# A nanobody against a ycf64-like glutaredoxin from Hypnea

Target sequence: MQKNFNTTIETLIKQYPIVLFIKGDKYSQKCNFSKQAVDILNKFNIEYHTINVLNNKKLKDQLKIHSQWPTIPQLYINQEFIGGTDIIINLYKTLKLHEILEVHVNS

Starting nanobody: QVQLVESGGGLVQAGGSLRLSCAASGSGVSIAVMGWYRQAPGKQRELVAAISSDGSTIYADSVKGRFTLSRDNAKNTVYLQMNSLKPEDTAVYYCNVRLYPQYWGQGTQVTVSS

The target is a putative monothiol glutaredoxin, ycf64-like, from Hypnea, and the sequence may represent one domain of it. Residues are numbered sequentially along each chain, not by an antibody scheme. Nothing here is measured: all structures and binding effects are computational predictions.

The site combines a target loop, Q68 to T71, with nearby strand and helix surfaces. Binder Y37 and L47 in the framework meet target Q68, with Y37 forming a hydrogen bond. Binder V33 and I58 lie against target W69 and P70, and I58 also reaches Q68. Binder R98 bridges the loop and target F81, while binder I31 and Y100 cover the neighboring helix and strand surfaces. Each variant is compared with the current lead, the best design up to that point.

## CDR2 and the target loop

The D54W swap puts a large aromatic ring in place of a CDR2 aspartate that only grazes target T71. The variant's predicted engagement with the target fades. The model finds no convincing way to dock it, so there are no new contacts to interpret. A small, charged residue may suit this edge of the site better. The starting design remains the lead.

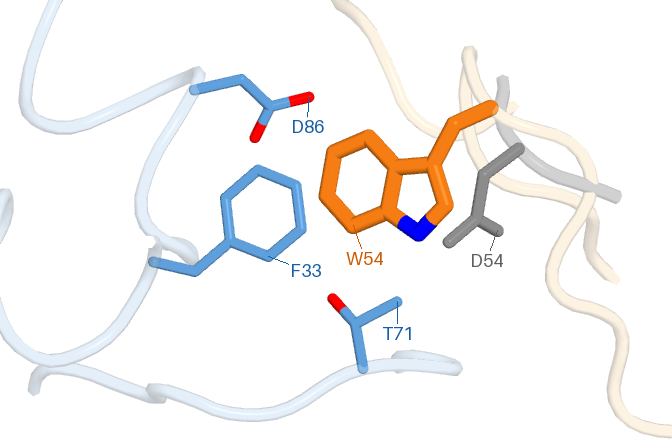
D54W near target F33, T71 and D86, with the old side chain in gray, the new one in orange and target residues in blue. In every panel, a dashed line is a polar contact in that particular model; the text follows the consensus of the predictions, so the two can differ.

The A50V swap enlarges a CDR2 alanine that lightly brushes target Q68. The predicted verdict is strongly stabilizing for binding. V50 makes light contact with both Q68 and target P70, and binder I58 now reaches target K64. The extra methyl groups probably fill a little space beside the loop and help it settle against the nanobody, although the gain is larger than these faint contacts suggest. A50V becomes the current lead.

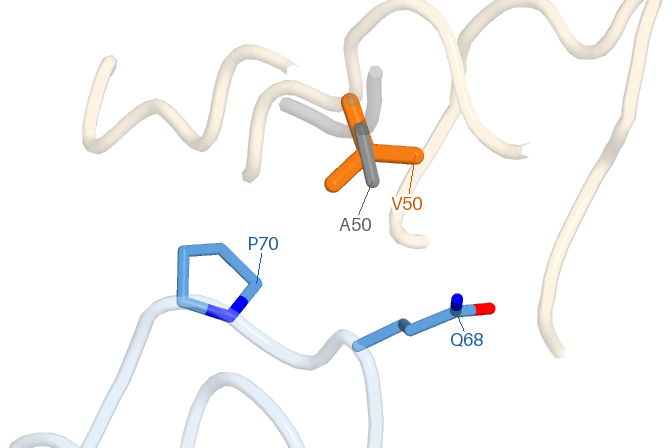
A50V beside target Q68 and P70.

D54W is next made on the V50 background, where the aspartate still just reaches target T71. Its predicted effect on binding is negative. W54 finds no lasting contact with the target, so the swap likely trades a well-solvated charge for an exposed ring with nothing to bury against. D54 stays.

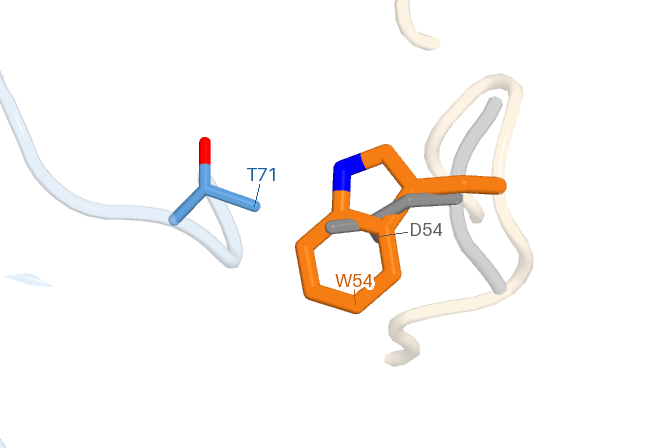
D54W near target T71.

V50I adds a carbon to the valine that skims target Q68 and P70. Engagement is predicted to weaken. I50 presses more firmly against Q68, but the touch on P70 disappears. The space seems to suit valine, with the longer branch perhaps nudging the loop out of its preferred position. The lead keeps V50.

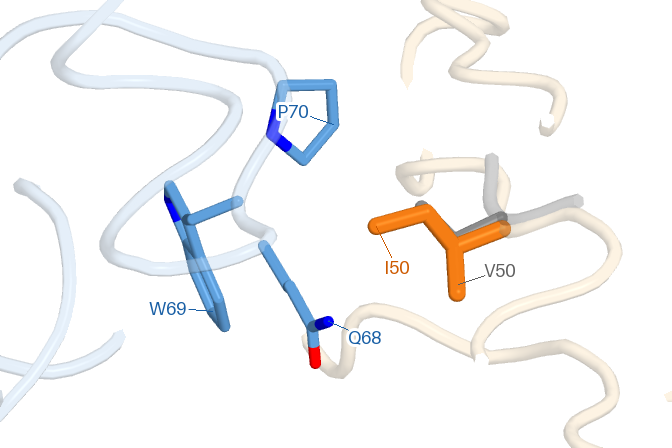
V50I beside target Q68, W69 and P70.

S56T adds a methyl group to a CDR2 serine resting against target P70. The computed verdict is destabilizing for binding. T56 keeps P70 and adds target T71, so lost contact is not the explanation. A branch on the beta carbon, right next to the backbone, may fit this part of CDR2 poorly. The swap is dropped.

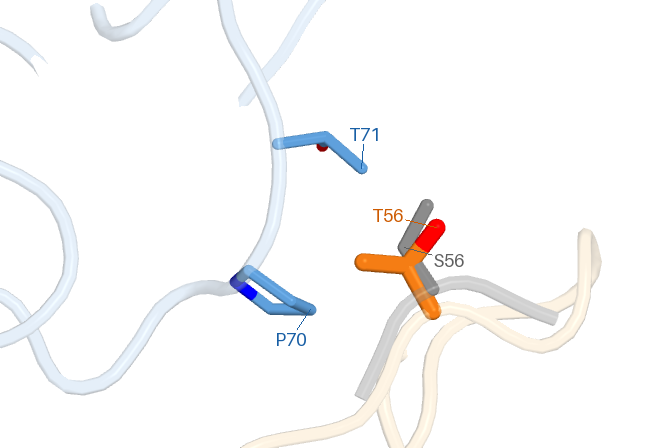
S56T beside target P70 and T71.

S56V replaces the same serine, lying on target P70, with a nonpolar side chain shaped like threonine. The modelled effect on binding is negative. V56 also contacts P70 and target T71. Since the prediction worsens with or without a hydroxyl, the shared beta branch is the more plausible cause. S56 stays.

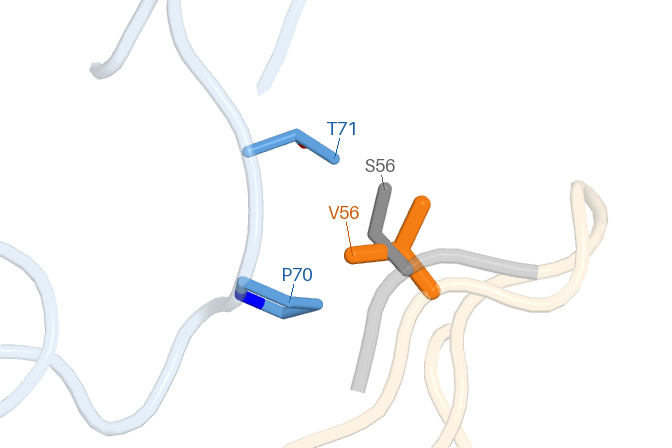
S56V beside target P70 and T71.

I58W enlarges a CDR2 isoleucine that lies against target K64, Q68, W69 and P70. Predicted engagement falls sharply. No reliable docked arrangement emerges for the variant. With so much of the loop close by, a rigid indole probably has too little room. The lead is unchanged.

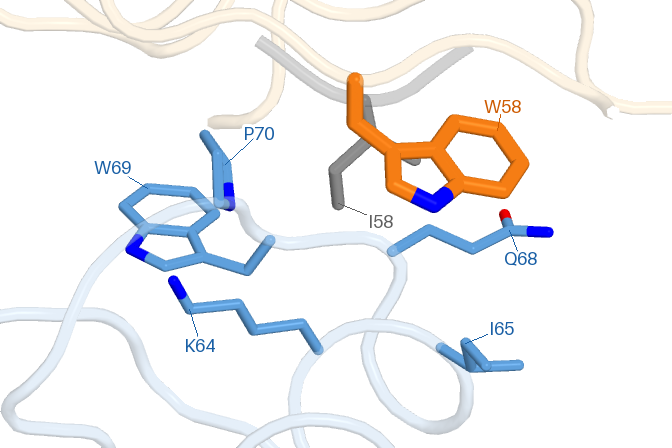
I58W, with the variant laid onto the earlier design's pose, near target K64, I65, Q68, W69 and P70.

S52M lengthens a CDR2 serine that sits at the fringe of target P70 and T71. The predicted verdict is strongly destabilizing for binding. The model cannot place this variant with confidence. Methionine may crowd the target loop, or the serine hydroxyl may help shape CDR2, and this swap cannot separate the two. S52 is retained.

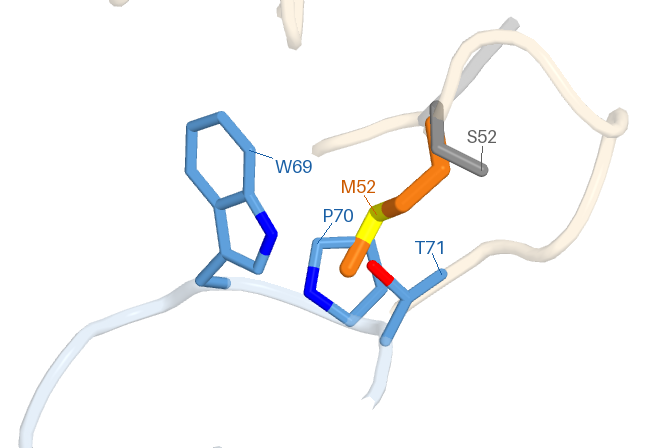
S52M, with the variant laid onto the earlier design's pose, near target W69, P70 and T71.

## CDR1 and the target helix

I31L moves the branch point of a CDR1 side chain that rests on target D86, I87 and N90. The expected effect on binding is negative. L31 keeps D86 and N90 but loses I87, the hydrophobic member of that group. Isoleucine's shape apparently reaches a nonpolar patch that leucine misses, despite their equal size. I31 stays.

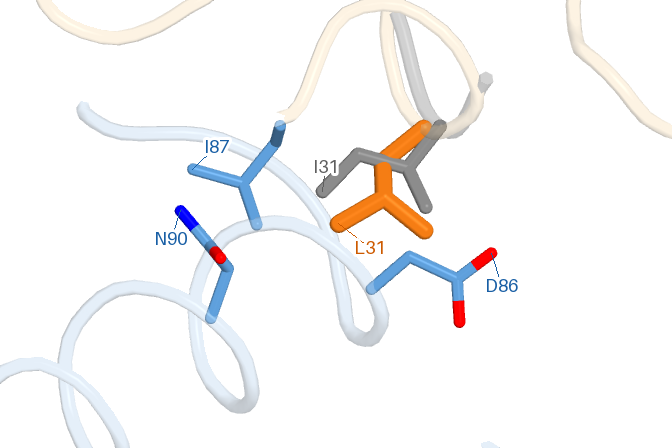
I31L against target D86, I87 and N90.

## The two ends of the CDR2 hairpin

I58Q puts a polar amide where isoleucine meets target K64, Q68, W69 and P70. Engagement is predicted to drop steeply. The variant yields no trustworthy complex. Burying an amide against the proline and tryptophan would cost it its hydrogen bonds to water, which may explain the result. The swap is not kept.

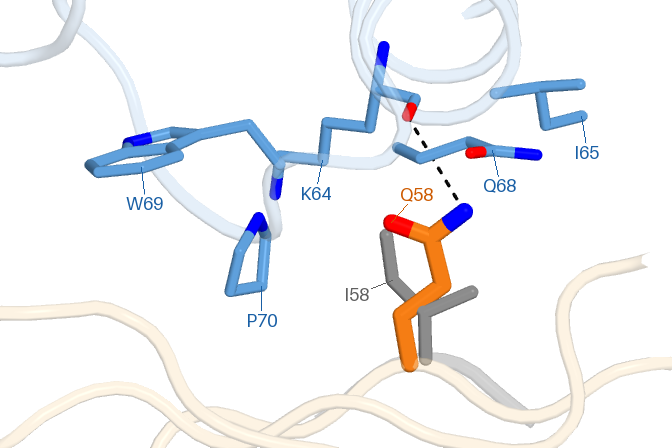
I58Q near target K64, I65, Q68, W69 and P70.

I58L exchanges that isoleucine, with the same contacts to target K64, Q68, W69 and P70, for its isomer. The computed verdict is stabilizing for binding. L58 retains clear contact only with Q68, so the contacts do not account for the gain. Together with the tryptophan and glutamine variants, this suggests a need for a medium-sized aliphatic residue, with leucine perhaps sitting more comfortably. The current lead now carries A50V and I58L.

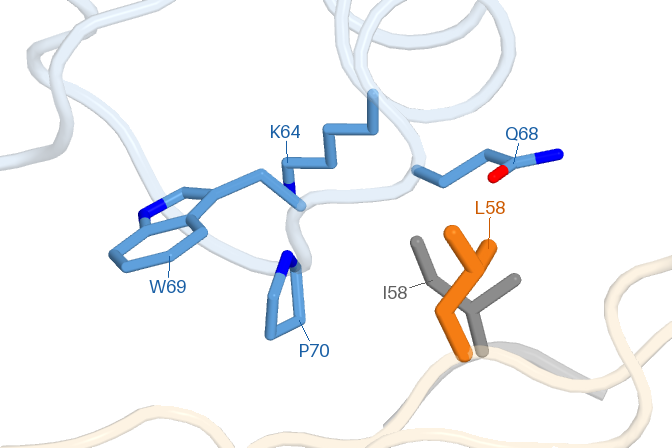
I58L beside target K64, Q68, W69 and P70.

D54W is made on this lead too, again replacing an aspartate in faint contact with target T71. The predicted effect on binding is negative. Here W54 finds an aromatic partner in target F33, and binder L58 reaches target K64. Those contacts evidently do not repay the cost of the swap, which may lie in the lost charge or in a strained CDR2 turn. D54 remains.

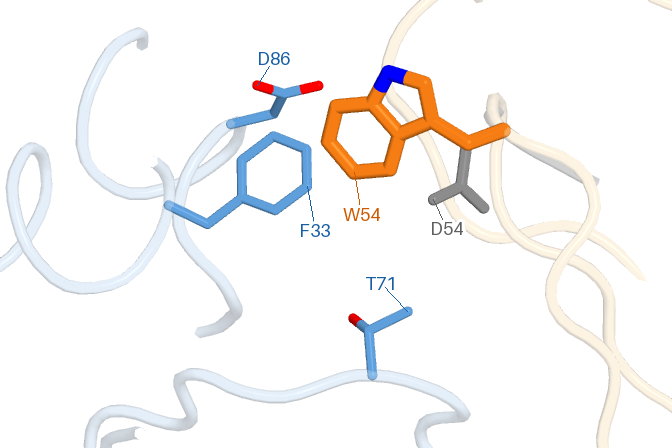
D54W near target F33, T71 and D86.

## CDR3 and the neighboring CDR2 surface

R98M removes the charged head of a CDR3 arginine that hydrogen-bonds to the backbone of target S67 and Q68 and lies against target W69 and F81. Predicted engagement fades dramatically. The model no longer settles on a credible complex. Methionine offers a long nonpolar chain but cannot donate hydrogen bonds or form cation–π interactions, so the guanidinium group is probably central to the fit. R98 stays.

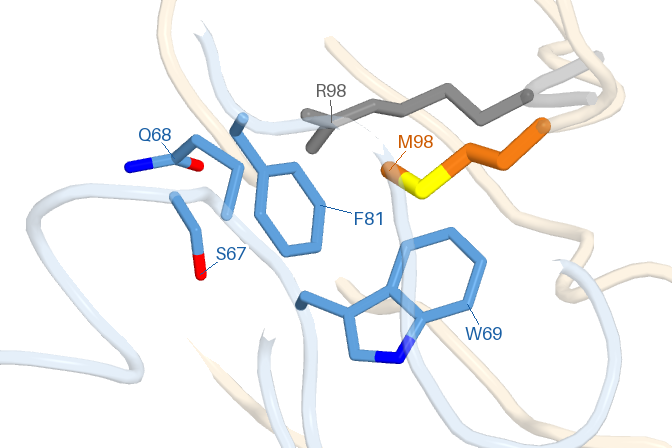
R98M near target S67, Q68, W69 and F81.

Y100M replaces a CDR3 tyrosine that hydrogen-bonds to target E80 and contacts E80, I82, L91 and I100. The modelled verdict is destabilizing for binding. M100 holds only I82. Elsewhere, binder S53 gains a hydrogen bond to target D86 and binder L58 reaches target K64, without making up the difference. A broad ring likely spans this hydrophobic patch better than a thin, flexible chain, and methionine also lacks the hydroxyl. The lead keeps Y100.

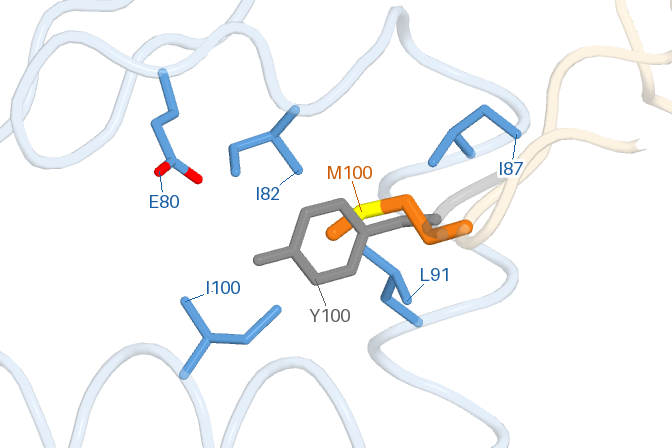
Y100M near target E80, I82, I87, L91 and I100.

V50A restores the starting alanine in place of the valine that brushes target Q68 and P70. The predicted effect on binding is negative. A50 keeps only a faint touch on Q68. Valine is thus favored with either isoleucine or leucine at binder position 58, plausibly because it reaches P70 while both alanine and isoleucine at position 50 miss it. V50 stays.

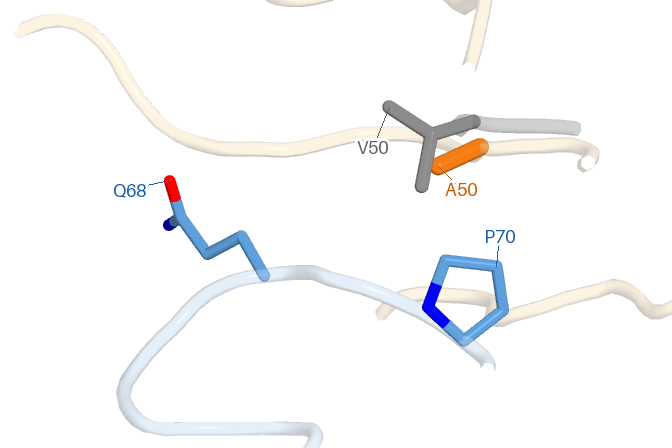
V50A beside target Q68 and P70.

P101L replaces a CDR3 proline that has no persistent contact with the target. Engagement is predicted to intensify. L101 stays clear of the target as well, but other contacts shift. Binder L99 meets target I87 and binder L58 meets target K64, while binder R98 loses its hydrogen bond to the Q68 backbone and binder Y100 no longer lies against target E80. The benefit is probably indirect: removing proline's backbone constraint may let CDR3 settle differently. P101L joins A50V and I58L in the current lead.

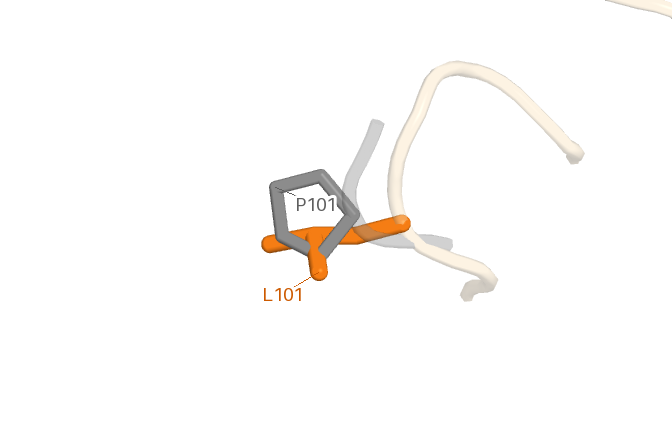
P101L, with no target residue close enough to be drawn.

R98T shortens the arginine, which in this lead hydrogen-bonds to the target S67 backbone and rests on target W69 and F81. The predicted verdict is strongly destabilizing for binding. T98 touches W69 alone. Threonine can donate a hydrogen bond but seems too short to reach the loop backbone or F81. With the methionine result, this suggests that the position needs both length and a polar, probably charged, tip. R98 is retained.

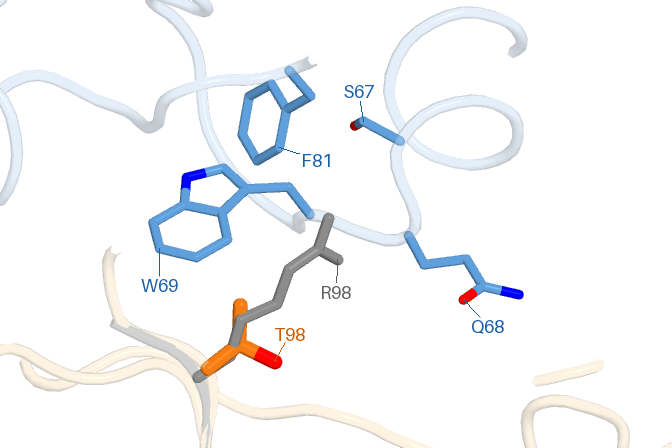
R98T near target S67, Q68, W69 and F81.

## The CDR2 rim

S56K puts a long, charged side chain on the serine position that now only skirts target P70 and T71. The computed effect on binding is roughly neutral. K56 lies against T71. Unlike threonine and valine, lysine has no beta branch and can turn its charge toward water, which may be why it is tolerated, though the background also differs. The lead keeps S56.

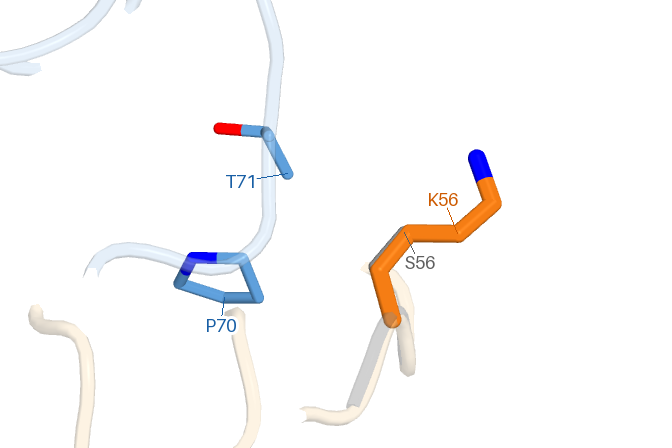
S56K beside target P70 and T71.

S53K introduces a positive charge at a serine that lightly touches target D86. Predicted engagement remains about steady. K53 forms a salt bridge with D86. At an exposed rim, the attraction is probably offset by the cost of shedding water and restraining a flexible side chain. The swap is not carried forward.

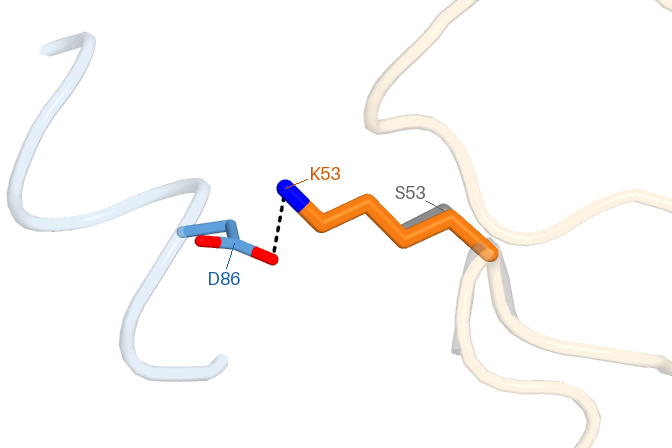
S53K beside target D86.

## The whole interface

The best design overall carries A50V, I58L and P101L. It is predicted to bind far better than the starting nanobody, and its interface is modelled with confidence.

Final nanobody: QVQLVESGGGLVQAGGSLRLSCAASGSGVSIAVMGWYRQAPGKQRELVAVISSDGSTLYADSVKGRFTLSRDNAKNTVYLQMNSLKPEDTAVYYCNVRLYLQYWGQGTQVTVSS

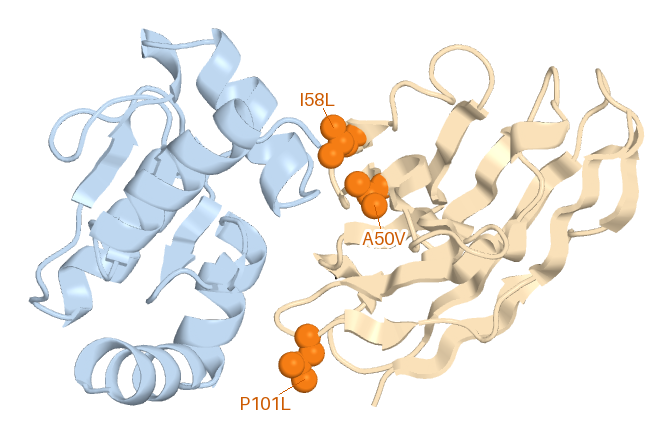
The whole final complex, with the target in pale blue, the binder in pale orange and the side chains that differ from the start as orange spheres.

The predictions favor a closely fitted, largely aliphatic surface around the target's Q68–P70 loop. Valine suits binder position 50, against P70, better than alanine or isoleucine. Leucine suits position 58, against target K64, Q68 and P70, where tryptophan and glutamine both fare very poorly. Binder V33, Y37 and L47 complete this surface, though no variant tests them.

In CDR3, the predictions favor arginine at 98 to reach the target S67 backbone and lie against W69 and F81. They favor tyrosine at 100 to cover target I82, L91 and I100, and leucine over proline at 101, apparently for its effect on the loop. In CDR1, isoleucine is preferred to leucine at 31, where it shares target I87 with binder L99.

Along the CDR2 rim, the predictions favor keeping the small polar residues and avoiding methionine at 52, tryptophan at 54 and beta-branched side chains at 56. Lysine is tolerated at 53 or 56, but even a new salt bridge there brings no predicted gain.